A tyrosine sits on an edge strand of this target, an IS200/IS605 family transposase from Acidobacteriota, and offers a binder both a backbone to pair with and a ring to lean on. Nearby, phenylalanines and a leucine form a hydrophobic patch, while arginines line the margins.

The target sequence: MPANIHPACETGDIAMSHTHFLFHIVFATKDRRLLIANEWESELHAYISGIIKNHGGQTLEIGGMPDHLHIATQLDLKAGFPDLMRDVKASSSRWVRQNRLREFSWQRRYGAFTISESALEPVRRYIRNQKSHHLGQSFEDEYRSLLRKHRIAFEDEYLWA

The starting minibinder, 67 residues long: METDDYIYFRREDPNASYVGRIDKKTVSLALVDEDVGDPEVDKLVDKILKAYIKVREKLEKEAKENQ

The predicted pose of the binder on its target:
């Protein structure tokens, strides 16, 4: 038997094709209204982290401002990315409307960008420092910069639906 | 639509922005979803992510074969 082949060696090759996927996800409140209060922002972030975990992911960082949030997360893409995003937005907005702010809603769109292993810590640090980062920069300018960095063509009228 | 370095994904509406873009050189993906919950958009997002997974798997396989 060629068979001194270690079971881990054959299984390991298959398992290595299922590496984790790292994503930076960004989305805003509807019309970029300043709806997320500092008082309950961390509760919202924890609620979203729980949803991500239920979909097989692992949140590495969440941060943001009253009008948006950033998430760095490991995802299991076999669990279905559209289902994840639908659940994140629908369930978290329902939680906020029922428990904190009845008029709350998210914008319909999101941006999602892969993170290389070497970029992970810089992205996490960027997310942790959102409050100080936005002392002089709007979310609109930040999001346009992200799209340009990732070479996504866009028209302003379609960014904020 | 695919070029030497990129794969672009677009809704069939010719006035829509690109929904996604894979950079084959850096093995990176950028994705913008216009309508969360729209079945047509959900299908396209799944297609984009499947393409991205294939690009990563091909690169990882080629790296092992070159050692």
């Amino acid at each position: 038997m060629p068979a001194n082949i270690h079971p881990a060696c054959e299984t390991g090759d298959i398992a290595m094709s299922h590496t984790h996927f790292l994503f930076h996800i960004v989305f805003a409140t509807k019309d970029r209204r300043l709806l997320i209060a500092n008082e309950w922002e961390s509760e919202l972030h924890a609620y979203i982290s729980g949803i991500i975990k239920n979909h097989g992911g692992q949140t590495l960082e969440i941060g943001g401002m009253p009008d948006h949030l950033h998430i760095a997360t490991q995802l299991d893409l076999k669990a279905g990315f559209p289902d994840l995003m639908r659940d994140v937005k629908a369930s978290s907005s329902r939680w906020v409307r029922q428990n904190r702010l009845r008029e709350f809603s998210w914008q319909r769109r999101y941006g999602a960008f892969t993170i290389s292993e070497s970029a992970l810590e810089p992205v996490r640090r960027y997310i942790r420092n959102q409050k100080s980062h936005h002392l002089g920069q709007s979310f609109e300018d930040e999001y346009r910069s992200l799209l340009r960095k990732h070479r996504i063509a866009f028209e302003d009228e379609y960014l904020w639906a | 639509m695919e070029t030497d370095d990129y794969i672009y994904f677009r809704r069939e509406d010719p006035n829509a922005s690109y929904v996604g873009r894979i950079d084959k050189k850096t093995v990176s993906l950028a994705l913008v979803d216009e309508d969360v919950g729209d079945p047509e958009v959900d299908k396209l997002v799944d297609k984009i992510l499947k393409a991205y997974i294939k690009v990563r798997e091909k690169l990882e396989k080629e790296a092992k074969e070159n050692q």

All structures here are computer predictions, and each effect comes from comparing modelled interfaces, with nothing measured in a lab.

The binder's third strand pairs with the target strand running from that tyrosine, Y110, to T114. The binder's helix lies across target F21, L77, F81 and P82. Each step edits the template, meaning the best design so far, and is judged against it.

## Step 1: G20S

G20S is predicted to be very harmful, and the template stays as it is. G20, in the binder's second strand, has no stable contact with the target, yet with serine there the complex cannot be modelled reliably. The contacts do not explain this. One possibility is that the position has no room for even a small side chain.

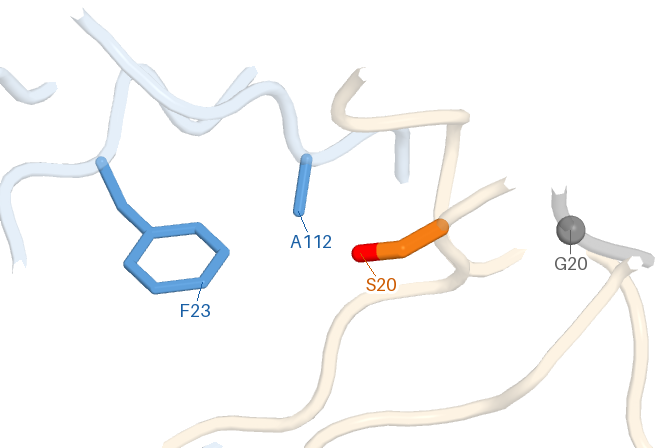
G20S overlaid on the earlier pose near target F23 and A112, with the old residue in gray, the new one in orange and target residues in blue. Each close-up shows one of several predicted models, with close polar atoms joined by dashes; some don't hold up in repeat predictions, and the text doesn't count them.

## Step 2: D46Y

The helix edit D46Y is predicted to be harmless, but it brings no gain and is not kept. Aspartate rests against target P82, and tyrosine does the same. Since a small acid and a large aromatic serve equally well, this contact probably depends little on side-chain chemistry.

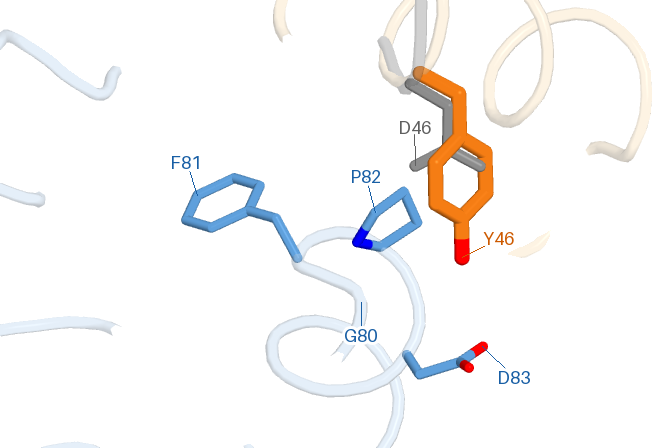
D46Y beside target G80, F81, P82 and D83.

## Step 3: R21L and D33M

Together, R21L and D33M are predicted to be severely harmful, and both are dropped. In the template, binder R21 hydrogen-bonds from the second strand to the backbone of target H150, though it lies near the like charge of target R151. Binder D33, in the third strand, pairs with target Y110. The variant has no dependable placement on the target. Losing polar side chains may be the cause, but the two edits cannot be separated.

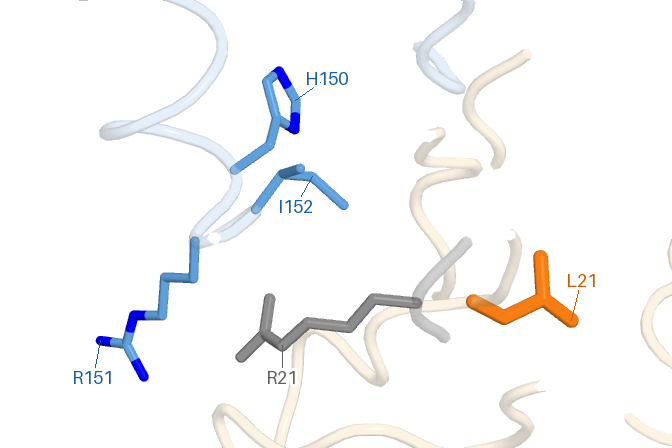
R21L overlaid on the earlier pose, with target H150, R151 and I152.

## Step 4: E60H

E60H is predicted to be neutral, so the template keeps its glutamate. This residue lies toward the end of the binder's helix and only grazes target S17. Histidine makes no lasting contact, but there seems to be little to lose.

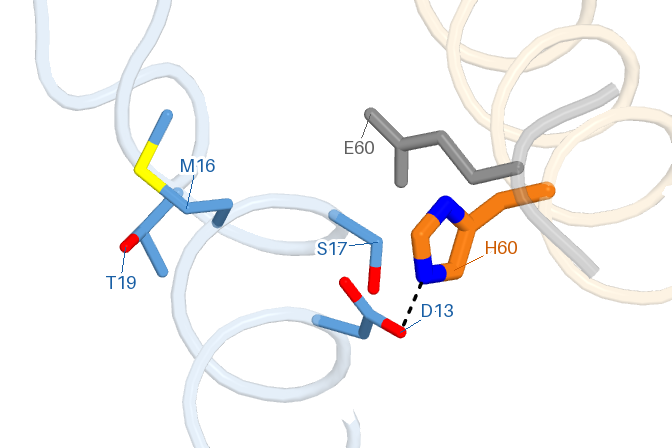
E60H near target D13, M16, S17 and T19.

## Step 5: E34I

E34I is predicted to be very helpful, and the variant becomes the template. In the binder's third strand, glutamate lies against target R109. Isoleucine instead packs against target Y110 and pairs with its backbone. Side chains branched at the beta carbon favor strand geometry, so isoleucine may steady the pairing while giving the ring a nonpolar neighbor.

Other contacts adjust too. Binder V32 gains target L147, binder Y18 moves its packing to target I152 and hydrogen-bonds to the backbone of target A153, and binder Y6 loses its hydrogen bond to target R151.

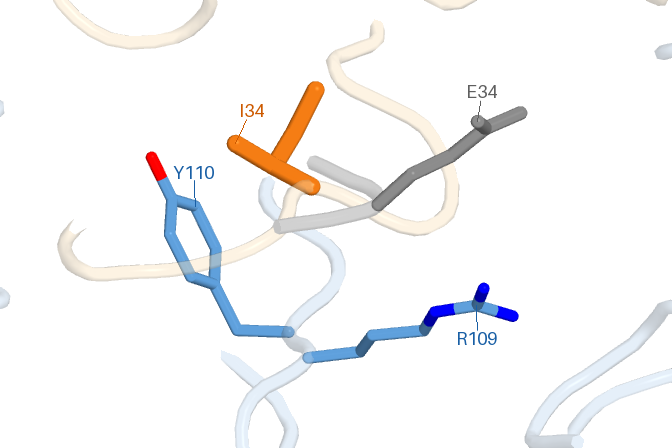
E34I alongside target R109 and Y110.

## Step 6: L31I

The prediction for L31I is strongly harmful, and leucine stays. From the middle of the third strand, binder L31 packs against target F81 and A112. Isoleucine preserves the backbone pairing with A112 but loses that packing, and binder Y18 and V32 both let go of target I152. The two side chains are isomers, so shape is the likely issue: leucine branches farther from the backbone, which seems to put its bulk where this site needs it.

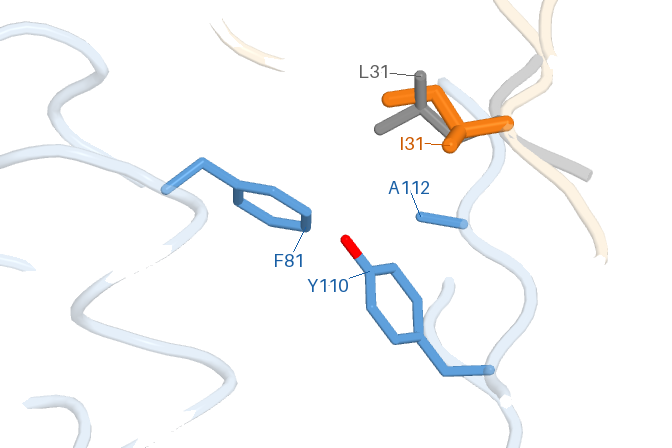
L31I among target F81, Y110 and A112.

## Step 7: I34Y and I53P

Combining I34Y with I53P is predicted to be very harmful, and neither is kept. In the template, binder I34 sits against target Y110 and binder I53 against target F21. The variant yields no trustworthy pose to compare. Proline lacks the backbone NH that a helix relies on, which makes it a natural suspect, although the bulky tyrosine could also contribute.

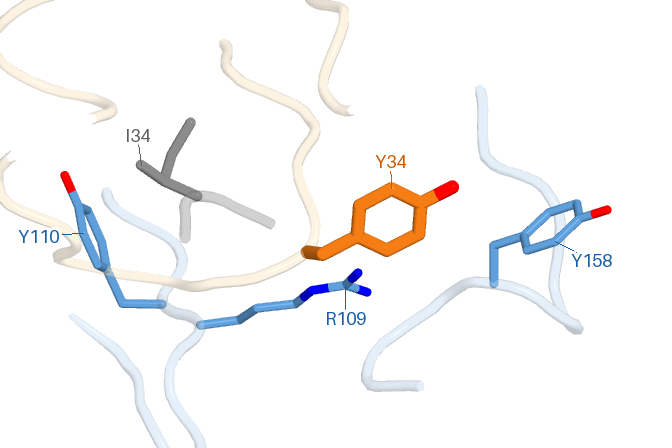
I34Y overlaid on the earlier pose, with target R109, Y110 and Y158.

## Step 8: S17P

S17P, in a binder loop, is predicted to be helpful and joins the template. Serine only brushes target E155, and proline has no regular partner on the target. The binder shifts position, with its Y18 losing target I152 and A153 and its R21 losing a hydrogen bond to the backbone of target R151. These losses do not account for a gain. Proline restricts backbone motion, so it may hold the loop in a useful shape.

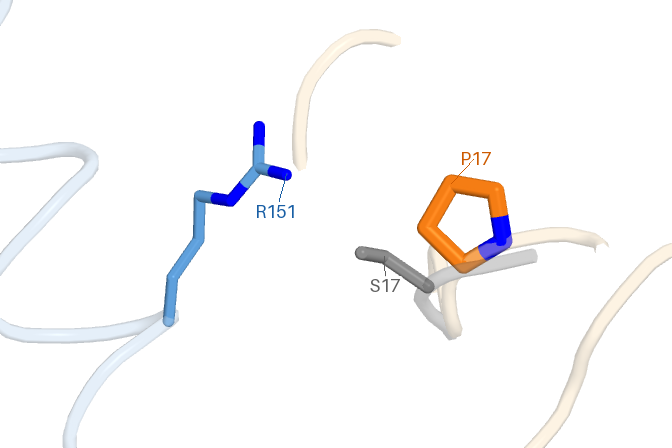
S17P with target R151, the old binder overlaid on the new pose.

## Step 9: Y52R and E60Y

The helix edits Y52R and E60Y are jointly predicted to be highly harmful, so the template is unchanged. Binder Y52 lies against target F21 and T114, and arginine reaches the same residues. The new binder Y60 finds target I14, where glutamate had no settled contact.

The pose moves as well. Binder L49 picks up target F21 and F23, while binder R56 loses F21 and binder V36 loses target M85. A charge on the hydrophobic patch is a plausible cause, but this step alone cannot assign blame.

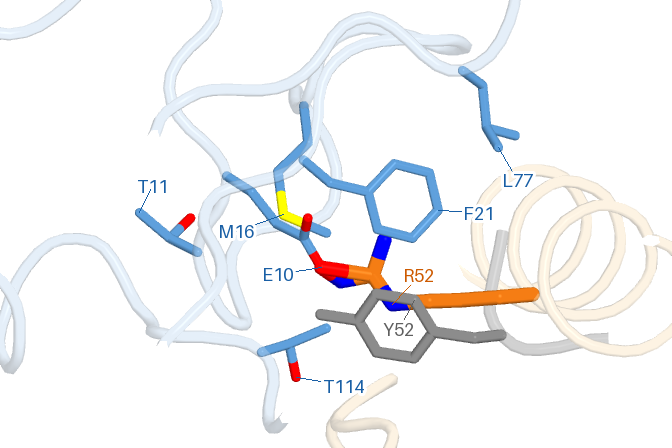
Y52R with nearby target residues, including F21, L77 and T114.

## Step 10: R10F and Y18M

R10F and Y18M, both in binder loops, are predicted to be harmless as a pair, and are not carried forward. Position 10 loses a faint contact with target Y158, and position 18 trades packing against Y158 for a light touch on target I152. The pose shifts, with binder R21 regaining the backbone of target R151 and binder V36 losing target M85. The loop contacts with Y158 appear dispensable.

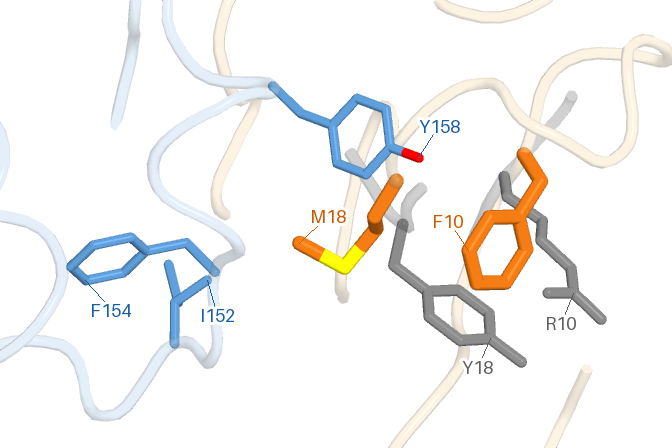
Y18M and R10F near target I152, F154 and Y158.

## Step 11: L49M

No real change is predicted for L49M, and the template keeps leucine. Binder L49 points from the helix at target L77 and F81. Methionine holds both and extends to target F23, while binder V45 gains target F81 and binder D35 loses its packing against target R109. The longer reach brings no net benefit, perhaps because a flexible side chain costs more to hold in place.

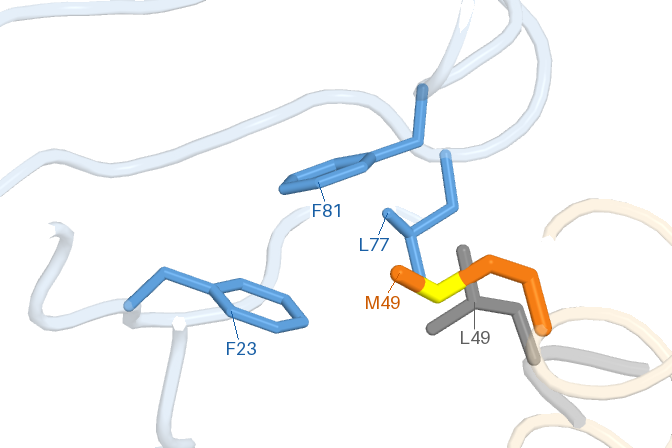
L49M facing target F23, L77 and F81.

## Step 12: V27G and L49I

V27G with L49I is predicted to be helpful, and both enter the template. Binder position 27, in the third strand, skims target T114 before and after, and isoleucine at 49 meets target L77 and F81 just as leucine does. The differences are in the neighbors: binder V45 gains target F81, and binder Y52 gains target L77. The helix may be settling more snugly onto the patch, though neither edit can be credited alone.

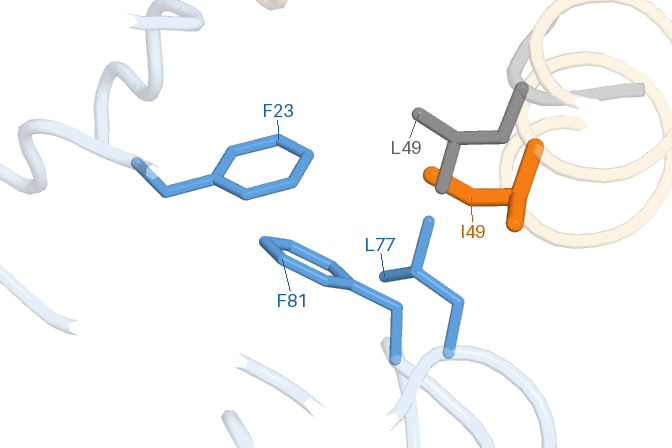
L49I against target F23, L77 and F81.

## Step 13: I49V

I49V is predicted to be harmless, with no advantage that would displace isoleucine from the template. Valine is one carbon smaller and still reaches target L77 and F81. This helix position seems to accept hydrophobic side chains of several sizes.

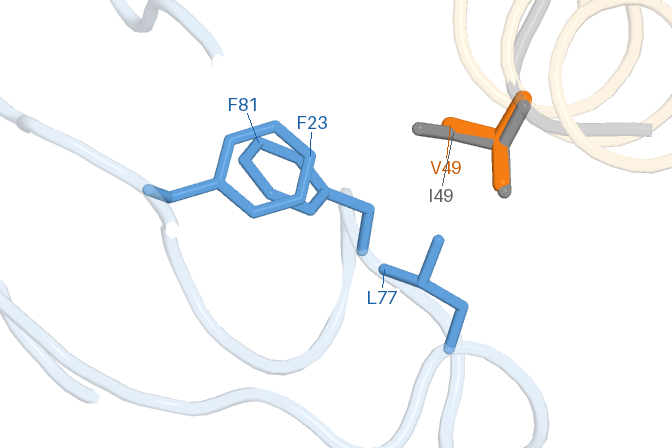
I49V with target F23, L77 and F81.

## Step 14: I49V and Y52R

When I49V comes with Y52R, the pair is predicted to be very harmful and is set aside. Binder Y52 spans target F21, L77 and T114, whereas arginine retains only F21. Binder V49 loses target F81, and binder R56 again loses target F21.

Because I49V alone is harmless on this same template, the damage points to Y52R. A flat aromatic ring probably covers this largely nonpolar surface in a way that a flexible, charged chain cannot.

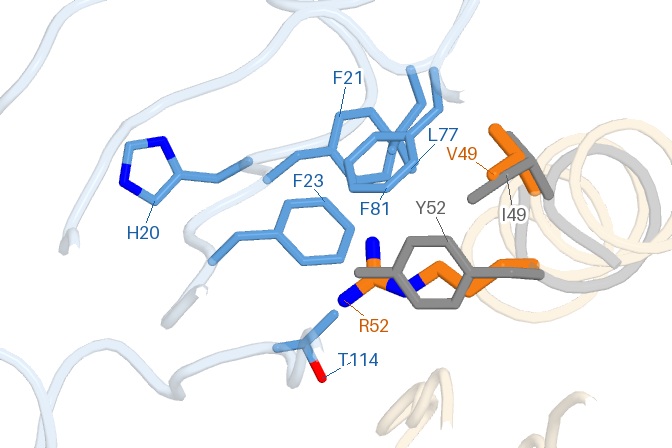
Y52R and I49V among target H20, F21, F23, L77, F81 and T114.

## Step 15: D35N and K64E

The predicted effect of D35N plus K64E is neutral, and neither is adopted. Binder D35, at the end of the third strand, forms a salt bridge with target R109 in the current template. Uncharged asparagine only brushes target R108 and R109. Binder position 64, far along the helix, makes no consistent contact with either charge. The salt bridge seems to add little, unless the edits offset each other.

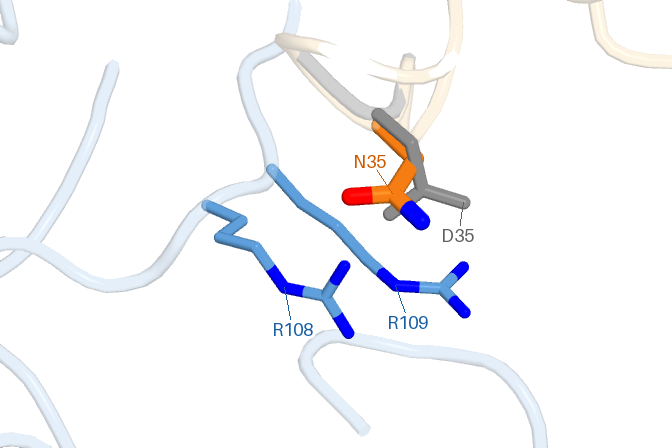
D35N beside target R108 and R109.

## Step 16: E60Y

On its own, E60Y is predicted to be harmless, and the template stays the same. Glutamate scarcely reaches target T19. Tyrosine packs against target I14 and H18 and hydrogen-bonds to the I14 backbone, while binder R56 gains a bond to the backbone of target S17. These contacts bring no clear benefit, possibly because this stretch of the target is mobile. The result also supports Y52R as the source of harm in step 9.

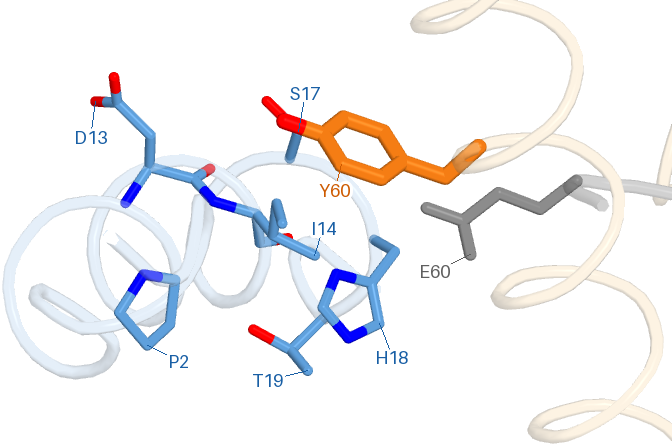
E60Y near target residues including I14, S17, H18 and T19.

## Step 17: K64R

K64R is predicted to make no appreciable difference and is not retained. Neither lysine nor arginine engages the target steadily from this end of the binder's helix, and the charge is unchanged, so the interface probably has little to respond to.

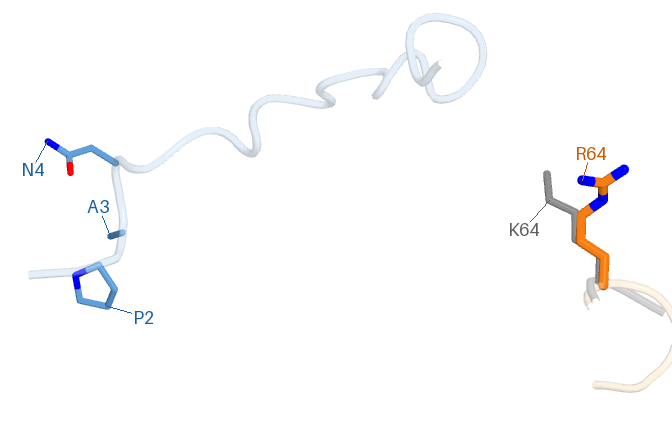
K64R with target P2, A3 and N4.

## Step 18: D35N

D35N alone is predicted to be harmless, and aspartate remains in the template. As in step 15, the salt bridge to target R109 gives way to glancing contact with target R108 and R109. With no second edit to mask an effect, the bridge looks optional. That would fit a surface ion pair, where water competes for both charges.

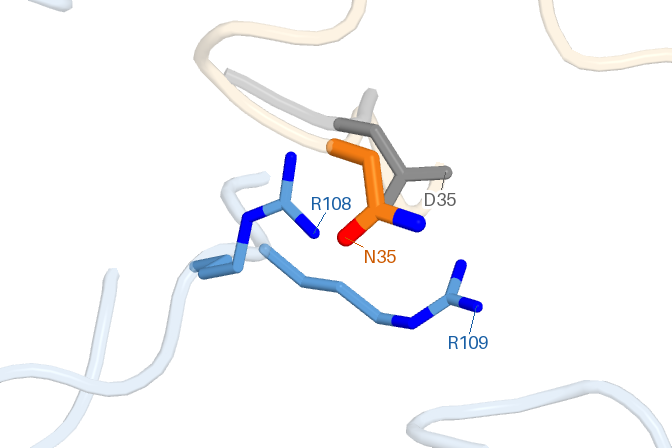
D35N next to target R108 and R109.

## What this target wants

The best design overall is the template from step 12, which carries S17P, V27G, E34I and L49I. Its interface is modelled with confidence and is predicted to be far better than that of the starting design.

Its sequence: METDDYIYFRREDPNAPYVGRIDKKTGSLALVDIDVGDPEVDKLVDKIIKAYIKVREKLEKEAKENQ

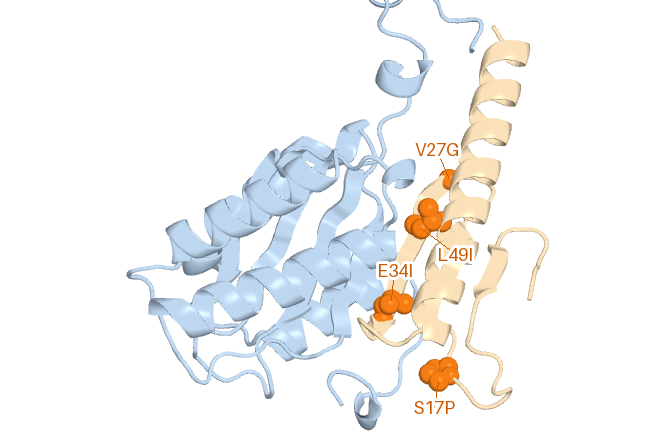
The whole final complex, with the target in pale blue, the binder in pale orange and side chains that differ from the start as orange spheres.

The predictions favor a binder strand that pairs with target Y110, A112 and T114 and supports that pairing with nonpolar side chains. Binder L29, A30 and V32 supply part of the packing, and V36 continues it in the following loop. Shape matters position by position: isoleucine is much preferred to glutamate at binder 34, against target Y110, while leucine is much preferred to isoleucine at binder 31, against target F81 and A112.

They also favor a hydrophobic helix face over target F21, L77 and F81, built from binder V45, I49, Y52 and I53. Position 49 tolerates several nonpolar side chains, whereas 52 does far better with tyrosine than with arginine. Proline is favored in the binder loop at 17, and glycine at 27 is favored together with isoleucine at 49. Around this core, binder R21, D33, D42 and R56 make polar contacts, though none is tested alone.

The edits to avoid, by these predictions, are G20S, L31I and Y52R, along with the pairs R21L with D33M and I34Y with I53P. Binder positions 10, 18, 35, 46, 60 and 64 accept the substitutions tried but gain nothing from them. The predicted fit depends much more on the paired strand and the hydrophobic patch than on extra contacts at the rim.